Nanobody designs against a Bdellovibrio STAS domain-containing protein

Target, a STAS domain-containing protein from Bdellovibrio: MSVKVDHVILKDQNLARVSLAGLLENDEKALTELAIPAALDLHLHLEQLRGINSLGVRAFVNWSSKLKNPKIMIHDAPKAFVDQINMVDGFLPPQTRMRSFFVPYYSEATGEETQVQFTIGINFYLYEGQWKFSFPEVHDSRGNLMSVDIQPERYFRFLNKMK

Starting nanobody, numbered sequentially along the chain: QVQLVESGGGSVQAGGSLRLSCAASGYTSSIDAMAWFRQAPGKGDERVAVILLDDGRTNYADSVKGRFTISQDNAKNTVYLQMNSLKPEDTALYYCASMELFAPELSYSNWGQGTQVTVSS

Backbone model:
């Protein structure tokens, strides 16, 4: 199942919005054929992206490395995408900033999982040279407190690449 | 450059209300979030409230939830902090700050002078 790629030009906001859904695989052509004017800010919406394999990483890097848009903002990056930012130097162009991403939470009591949105200025922000984090309390369907399902010191490392 | 000017501080008895204002000027279209911080005697800085200017989402310190409300008036480039049910422990110097996501520093980089709030018992 290939990625679904959509885009919308929002002229009155000087912006192009690109949405990725599904599994990013050998899909470079779908990305490079987007008619995105380079003068616009670019917002990439990833809530529906379910995964990315090694061919998908290559396809994404080949596309993203050529982007000249003055500002690139990532919305709702799932863990699969964040992991690639952490593992792959140059995965994103340097003018990229993270608006929001997901942190998975897990209940040891019920096995329930949920994806919690972390947003800049609310759940993470830079203060006096240090990243500060605010972790929401999340309860499972039976009222038990859920835990983050990541190692924070590894998962949040990507933020240092976006300084 | 963004400049921030606070107003509305003062003295009030416990249980009272005050409304702080923070007016922004300069390159205000680049501001992504505005926040109120406070410094109380014997404590470090605390982020009291934050608002994201694009969609209006807010967040509050646990110590003020239900009593304080941050809001914006984009036509005037101004955010407000409505402080109700004030307690003596709310006594602090309150600062307004702004954050620009695409500035070289991903931090609250612009700060007002601060406005004193004093709550007597």
């Amino acid at each position: 199942m290939s990625v679904k790629v959509d885009h919308v030009i929002l002229k009155d906001q000087n912006l192009a919005r690109v949405s990725l859904a599904g599994l990013l695989e050998n899909d470079e052509k779908a990305l490079t054929e987007l008619a995105i004017p380079a003068a616009l800010d670019l917002h990439l919406h990833l809530e529906q992206l379910r995964g990315i394999n090694s061919l998908g990483v290559r396809a994404f890097v080949n596309w993203s490395s050529k982007l000249k848009n003055p500002k690139i903002m990532i919305h709702d990056a799932p863990k699969a995408f964040v992991d690639q930012i952490n593992m792959v130097d140059g995965f994103l162009p340097p003018q990229t900033r993270m608006r929001s991403f997901f942190v998975p939470y897990y209940s040891e009591a019920t096995g329930e999982e949920t994806q919690v949105q972390f947003t800049i200025g609310i759940n993470f922000y830079l203060y006096e040279g240090q990243w500060k984090f605010s972790f929401p309390e999340v309860h499972d369907s039976r009222g038990n407190l859920m835990s983050v399902d990541i190692q924070p010191e590894r998962y949040f490392r990507f933020l240092n690449k976006m300084k | 450059q963004v400049q921030l000017v606070e107003s509305g501080g003062g003295s009030v008895q416990a249980g009272g209300s005050l409304r702080l204002s923070c007016a922004a000027s300069g390159y205000t279209s680049s501001i992504d979030a505005m926040a109120w911080f406070r410094q109380a005697p014997g404590k470090g800085d605390e982020r009291v409230a934050v608002i994201l200017l694009d969609d209006g989402r807010t967040n509050y310190a646990d110590s003020v939830k239900g009593r304080f409300t941050i809001s914006q008036d984009n036509a005037k480039n101004t955010v407000y902090l409505q402080m109700n049910s004030l307690k003596p422990e709310d006594t602090a110097l309150y600062y307004c700050a702004s954050m620009e996501l695409f500035a070289p520093e991903l931090s609250y980089s612009n700060w007002g002078q601060g406005t004193q709030v004093t709550v007597s018992s």

All structures and outcomes here were predicted by computer, and none was tested experimentally.

The first design made two swaps in the binder's CDR3, E105→R and L106→G. E105 had no lasting contact, while L106 lay against target R97, L126, W131, M162 and K163 and shared a backbone hydrogen bond with L126. The pair was predicted to be advantageous, and this design became the parent. Both new residues only grazed the target, and binder V50 gained contact with target I122. The contacts did not explain why giving up the leucine came with a gain.

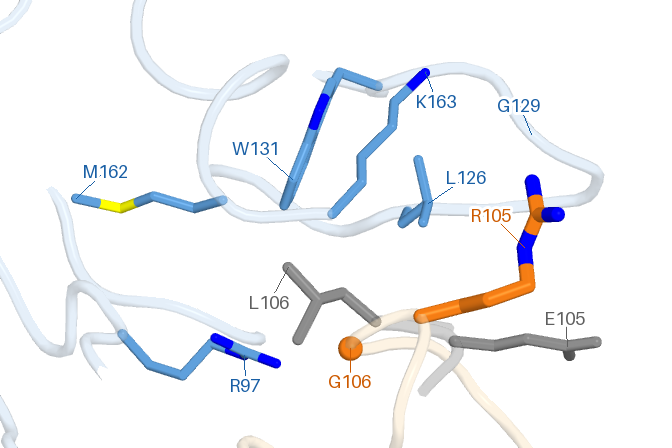
L106→G and E105→R near target R97, L126, W131 and K163, with old side chains gray, new ones orange and target residues blue. Throughout, dashed lines are the polar contacts of just the one model drawn; the text goes by what most predictions agree on, which may be fewer bonds.

Next came L52→F in CDR2 with Y108→L in CDR3. L52 had rested on target I122, and Y108 on target Y125. The design scored below the parent and was dropped. F52 reached target R99, T119 and I120, L108 had no steady partner, and the binder shifted, taking its framework residues F37 and D45 off target Y127. Either swap could have caused the move.

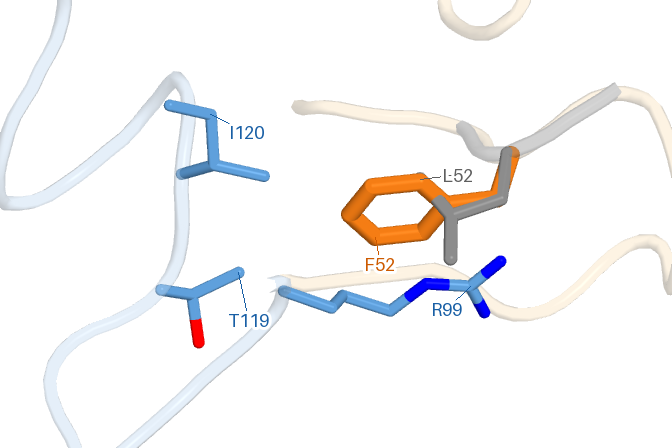
L52→F beside target R99, T119 and I120, with the old binder laid onto the new pose.

N59→Y and L101→R changed a CDR2 asparagine that touched target I122 and a CDR3 leucine that sat among target M73, R97 and I120. The pair was predicted to be very damaging and was not kept. The binder could no longer be placed reliably. An arginine may have been unsuited to a greasy site beside target R97, although the bulk of Y59 could also have been responsible.

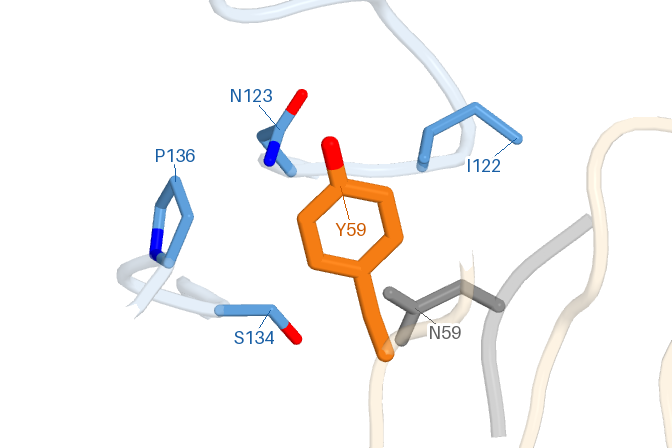
N59→Y with target I122, N123, S134 and P136.

L52→F was then tried alone, again replacing the leucine on target I122. It was predicted to be tolerated, and the parent stayed. The ring covered target R99, T119, I120 and I122, while binder F37 and D45 lost their packing against target Y127. The earlier decline therefore probably involved Y108→L, alone or in combination.

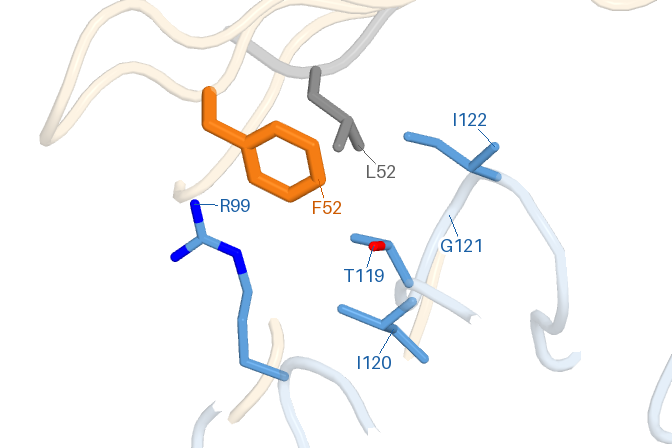
L52→F among target R99, T119, I120, G121 and I122.

M99→N and L101→V shortened two CDR3 side chains. M99 had lain over target I120 and G121, and L101 against target M73, R97 and I120. This was a much poorer predicted binder and was set aside. N99 hardly reached its partners, V101 kept M73 and I120 but not R97, and binder F102 came off target I72. Thinner hydrophobic cover of this patch was a plausible cause.

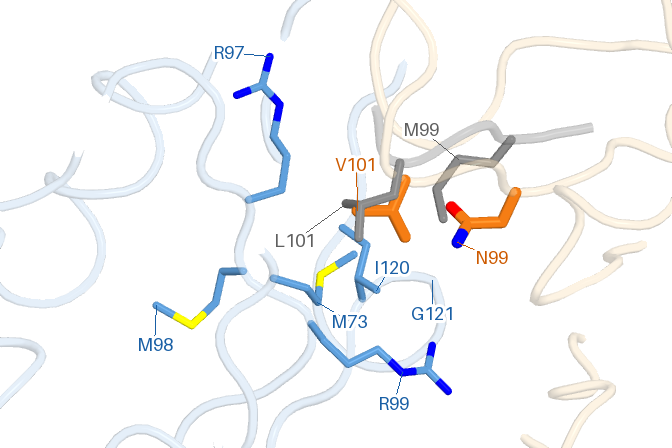
L101→V and M99→N with target M73, R97, I120 and G121.

Another design paired M99→S with Y108→I, replacing the methionine on target I120 and G121 and the tyrosine on target Y125. It scored about level with the parent and was not adopted. Neither new residue held a contact, but binder N59 gained a hydrogen bond to target S134, and binder L101 moved from target M73 and R97 to G121. Such adjustments may have compensated, and neither original side chain appeared essential.

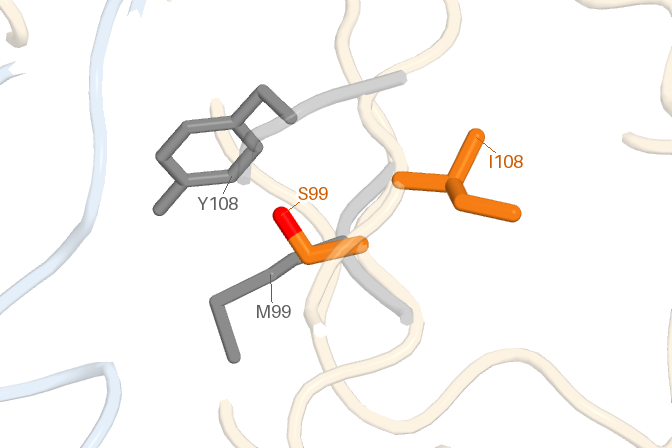
Y108→I and M99→S, with the old binder laid onto the new pose and no target residue near enough to draw.

In CDR2, D55→E was combined with T58→K. D55 had formed a salt bridge with target R99, and T58 had just brushed target I122. The swaps were predicted to be tolerated, leaving the parent unchanged. E55 kept the bridge and K58 stayed at the margin, suggesting that either length of acid could serve R99.

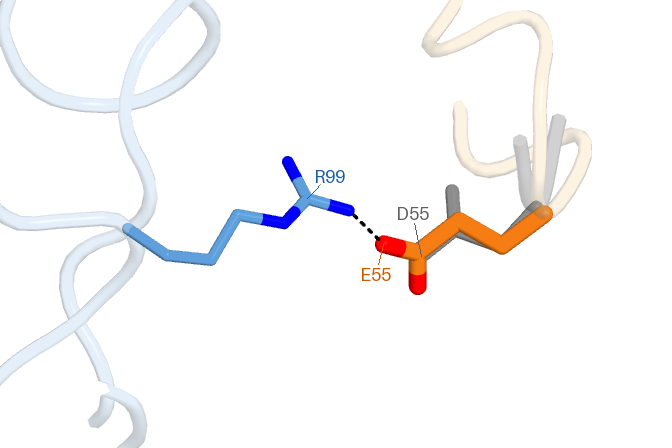
D55→E next to target R99.

S107→M and Y108→W enlarged two CDR3 residues that touched target L126 and Y125, respectively. The prediction was essentially unchanged, and neither was carried forward. W108 lay on Y125 as the tyrosine had, while M107 only skimmed L126. The added bulk apparently found nothing more to hold.

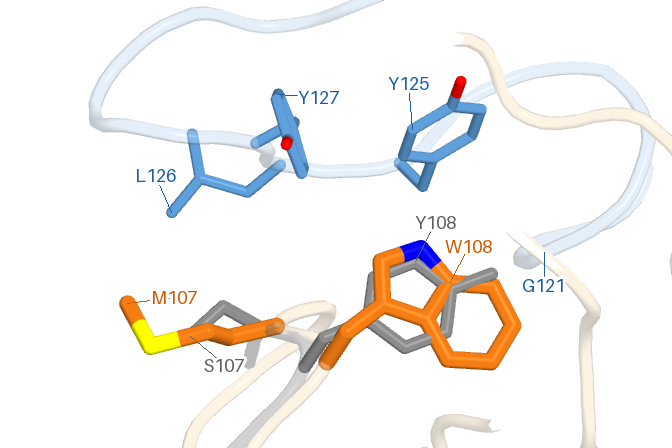
Y108→W and S107→M with target G121, Y125, L126 and Y127.

R57→H replaced a CDR2 arginine that hydrogen-bonded to target Q117 and T119 but sat near the like charge of target R99. The swap was predicted to be damaging, so the arginine stayed. H57 leaned on target I122 and made neither bond, and framework packing against target Y127 was lost. The arginine's long reach to polar partners probably outweighed the repulsion.

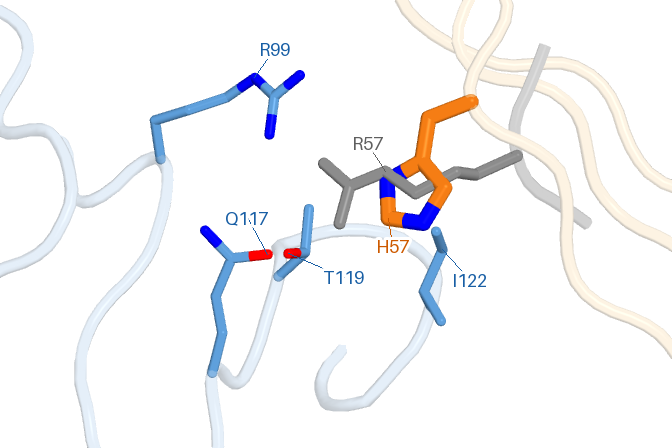
R57→H with target R99, Q117, T119 and I122.

The next design joined V50→S to D55→E, both in CDR2. V50 had touched target I122, and D55 had paired with target R99. It scored above the parent and took its place. S50 hydrogen-bonded to the backbone of target G121, E55 kept the salt bridge, and binder R57 was no longer close to R99. Since D55→E had changed little alongside T58→K, the serine's new bond was the likelier source of the gain, though V50→S was never tried alone.

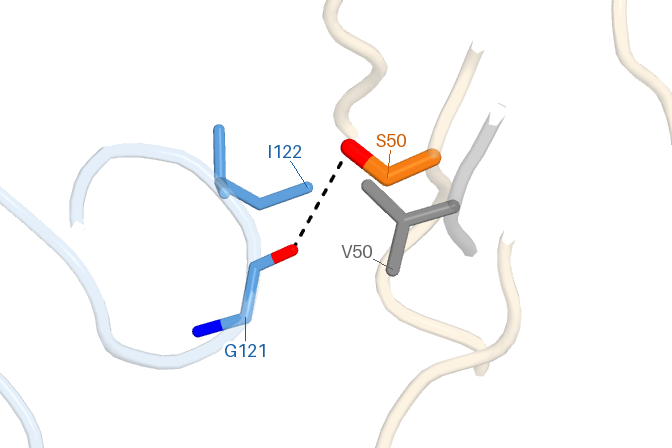
V50→S beside target G121 and I122.

N59→Q came with M99→G. In this parent, N59 touched target I122 and hydrogen-bonded to target S134, while M99 covered target I120 and G121. The design scored far below the parent and was discarded. Q59 kept I122 but lost the bond, G99 made no lasting contact, and binder L101 and F102 gave up contacts along target K71 to M73. A flexible glycine may have unsettled CDR3, or the longer amide may have fitted poorly.

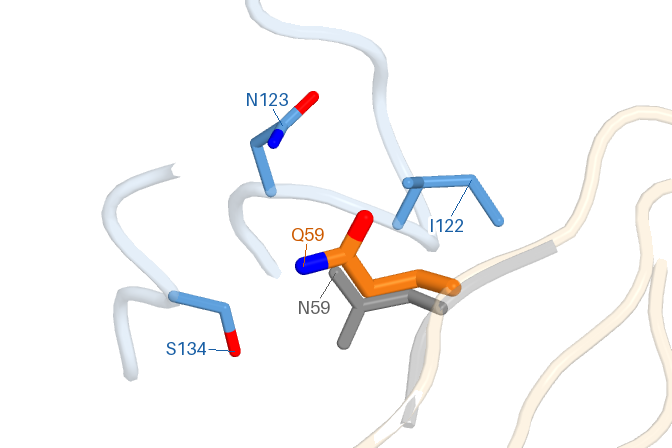
N59→Q with target I122, N123 and S134.

L101→D and Y108→S put small polar residues into CDR3. L101 had contacted target M73, and Y108 had rested on target Y125 while hydrogen-bonding to the backbone of target G121. The result was a far poorer predicted binder, and the parent was retained. No dependable binding geometry emerged. The cost of burying a charge at the leucine's largely nonpolar site was a reasonable guess at the cause.

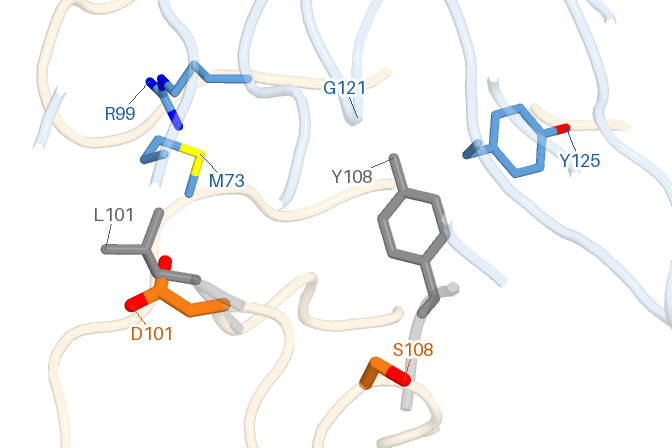
L101→D and Y108→S laid onto the earlier design's pose, with target M73, R99, G121 and Y125.

Y108→A on its own removed the ring that met target Y125, along with the bond to target G121. It was predicted to be highly advantageous and gave the new parent. A108 scarcely touched target L126, but the binder settled into a different pose. Its M99 reached target Y125 and its L101 made a backbone hydrogen bond to target R97, while its F37 and D45 left target Y127. A very small side chain may have allowed a fit that leucine, isoleucine and the aromatics did not, with any similar benefit of serine masked by L101→D.

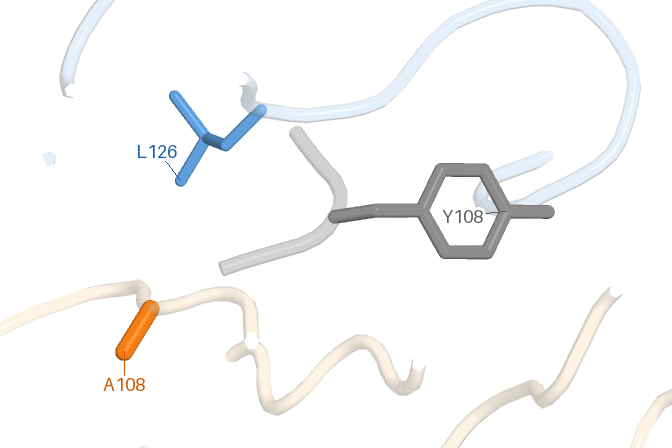
Y108→A near target L126, with the old binder laid onto the new pose.

S50→G and S107→R replaced two serines. S50 had bonded to the backbone of target G121 and touched I122, and S107 now hydrogen-bonded to target R97. Predicted to be severely damaging, the pair was dropped. Both bonds disappeared, as did one from binder W111 to the backbone of target L126, and R107 found no stable partner. Losing these polar anchors probably mattered, though the two swaps could not be separated.

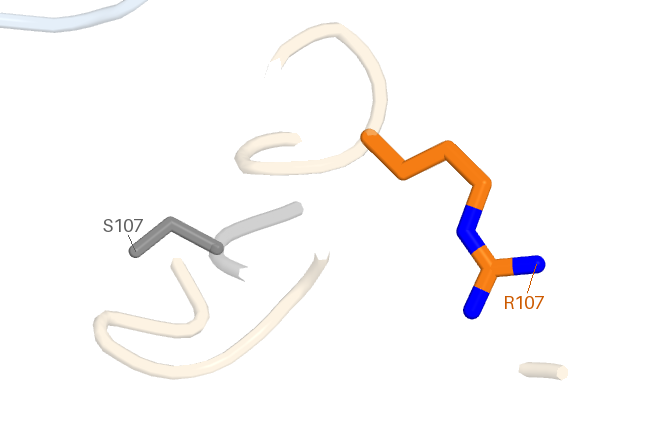
S107→R, with the old binder laid onto the new pose and no target residue within drawing range.

N59→T was tried with G106→A. N59 had lain against target I122, and G106 had only grazed target R97 and K163. This design fell far below the parent and was not kept. T59 still met I122, and A106 had no steady contact. Binder F37 and D45 returned to target Y127 while binder M99 left target Y125, suggesting that the rearrangement seen with Y108→A had been partly undone.

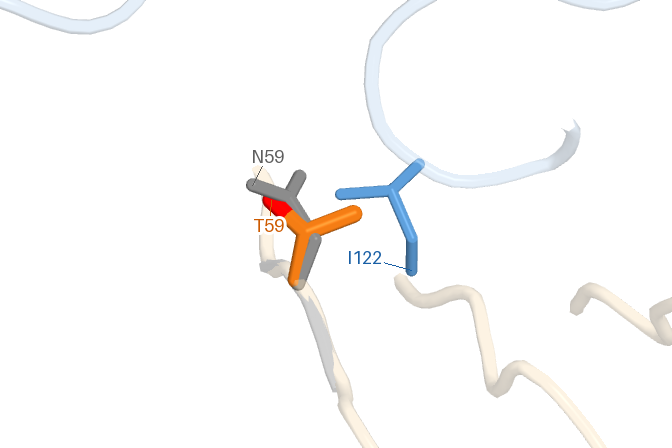
N59→T beside target I122, with the old binder laid onto the new pose.

L52→I and F102→W changed the leucine on target T119 and the CDR3 phenylalanine on target K71, I72, M73 and R97. They were predicted to be tolerated, and the parent stood. I52 kept T119 and added target R99, while W102 kept the ring's partners and bonded to the backbone of target Q95. Both sites seemed to accept similar chemistry without rewarding the extra contacts.

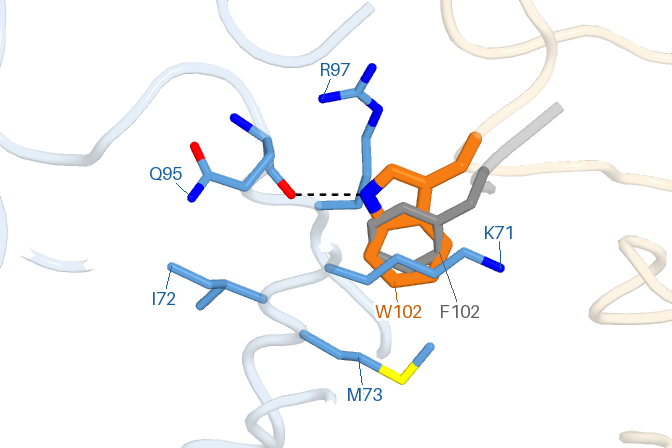
F102→W with target K71, I72, M73, Q95 and R97.

L101→Y and S107→F added two rings to CDR3. L101 had nestled against target R97, R99 and I120, and both its backbone and S107 had hydrogen-bonded to R97. The design was a much poorer predicted binder and was rejected. Y101 kept the backbone bond and touched target M73 and I120, while F107 filled much of the site once held by binder L106, including target L126, W131 and M162. Binder S109 lost its bond to L126, and binder F37 and D45 returned to target Y127. The rings may have pushed the binder back toward its earlier pose.

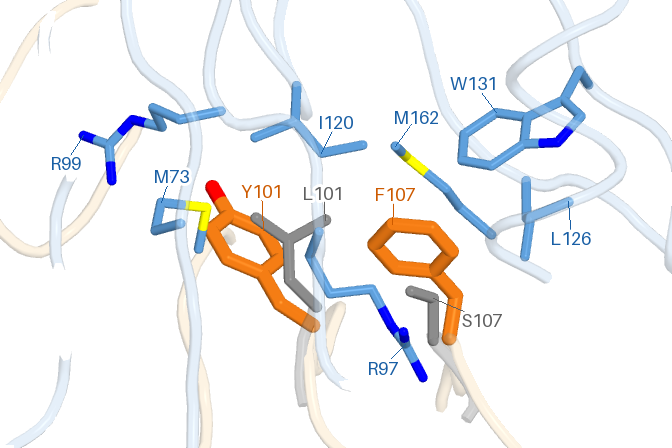
S107→F and L101→Y among target M73, R97, I120, L126, W131 and M162.

The best design overall carried V50→S, D55→E, E105→R, L106→G and Y108→A. It was a far better predicted binder than the starting nanobody, with a confidently modelled interface.

Its sequence: QVQLVESGGGSVQAGGSLRLSCAASGYTSSIDAMAWFRQAPGKGDERVASILLDEGRTNYADSVKGRFTISQDNAKNTVYLQMNSLKPEDTALYYCASMELFAPRGSASNWGQGTQVTVSS

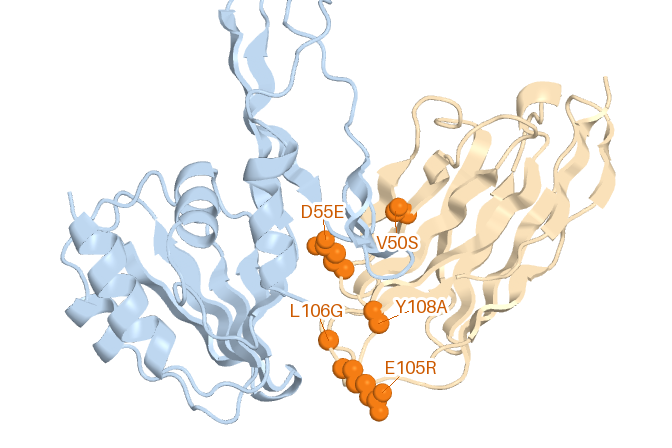
The whole final complex, with the target pale blue, the binder pale orange and side chains that differ from the start as orange spheres.

Against this target, the predictions favored a CDR3 with leucine at 101 against target R97, R99 and I120, and an aromatic at 102 over target K71 to M73. They favored small residues just after that pair: glycine at 106 (introduced together with R105), serine at 107 bonding to target R97 and, most clearly, alanine at 108. In that arrangement, binder F37, M99 and W111 covered target Y125, and binder S109 and W111 bonded to the backbone of target L126.

In CDR2, the predictions favored serine at 50 for the backbone of target G121, a hydrophobic residue at 52 by target T119, acids at 54 and 55 for target R99, and arginine at 57 for target Q117. Asparagine at 59 joined framework R47 around target I122. The changes to avoid were histidine at 57 and, less certainly, any replacement of L101 or N59, which always came with a large predicted loss but always alongside another swap. Larger side chains that simply touched more of the target brought no predicted gain.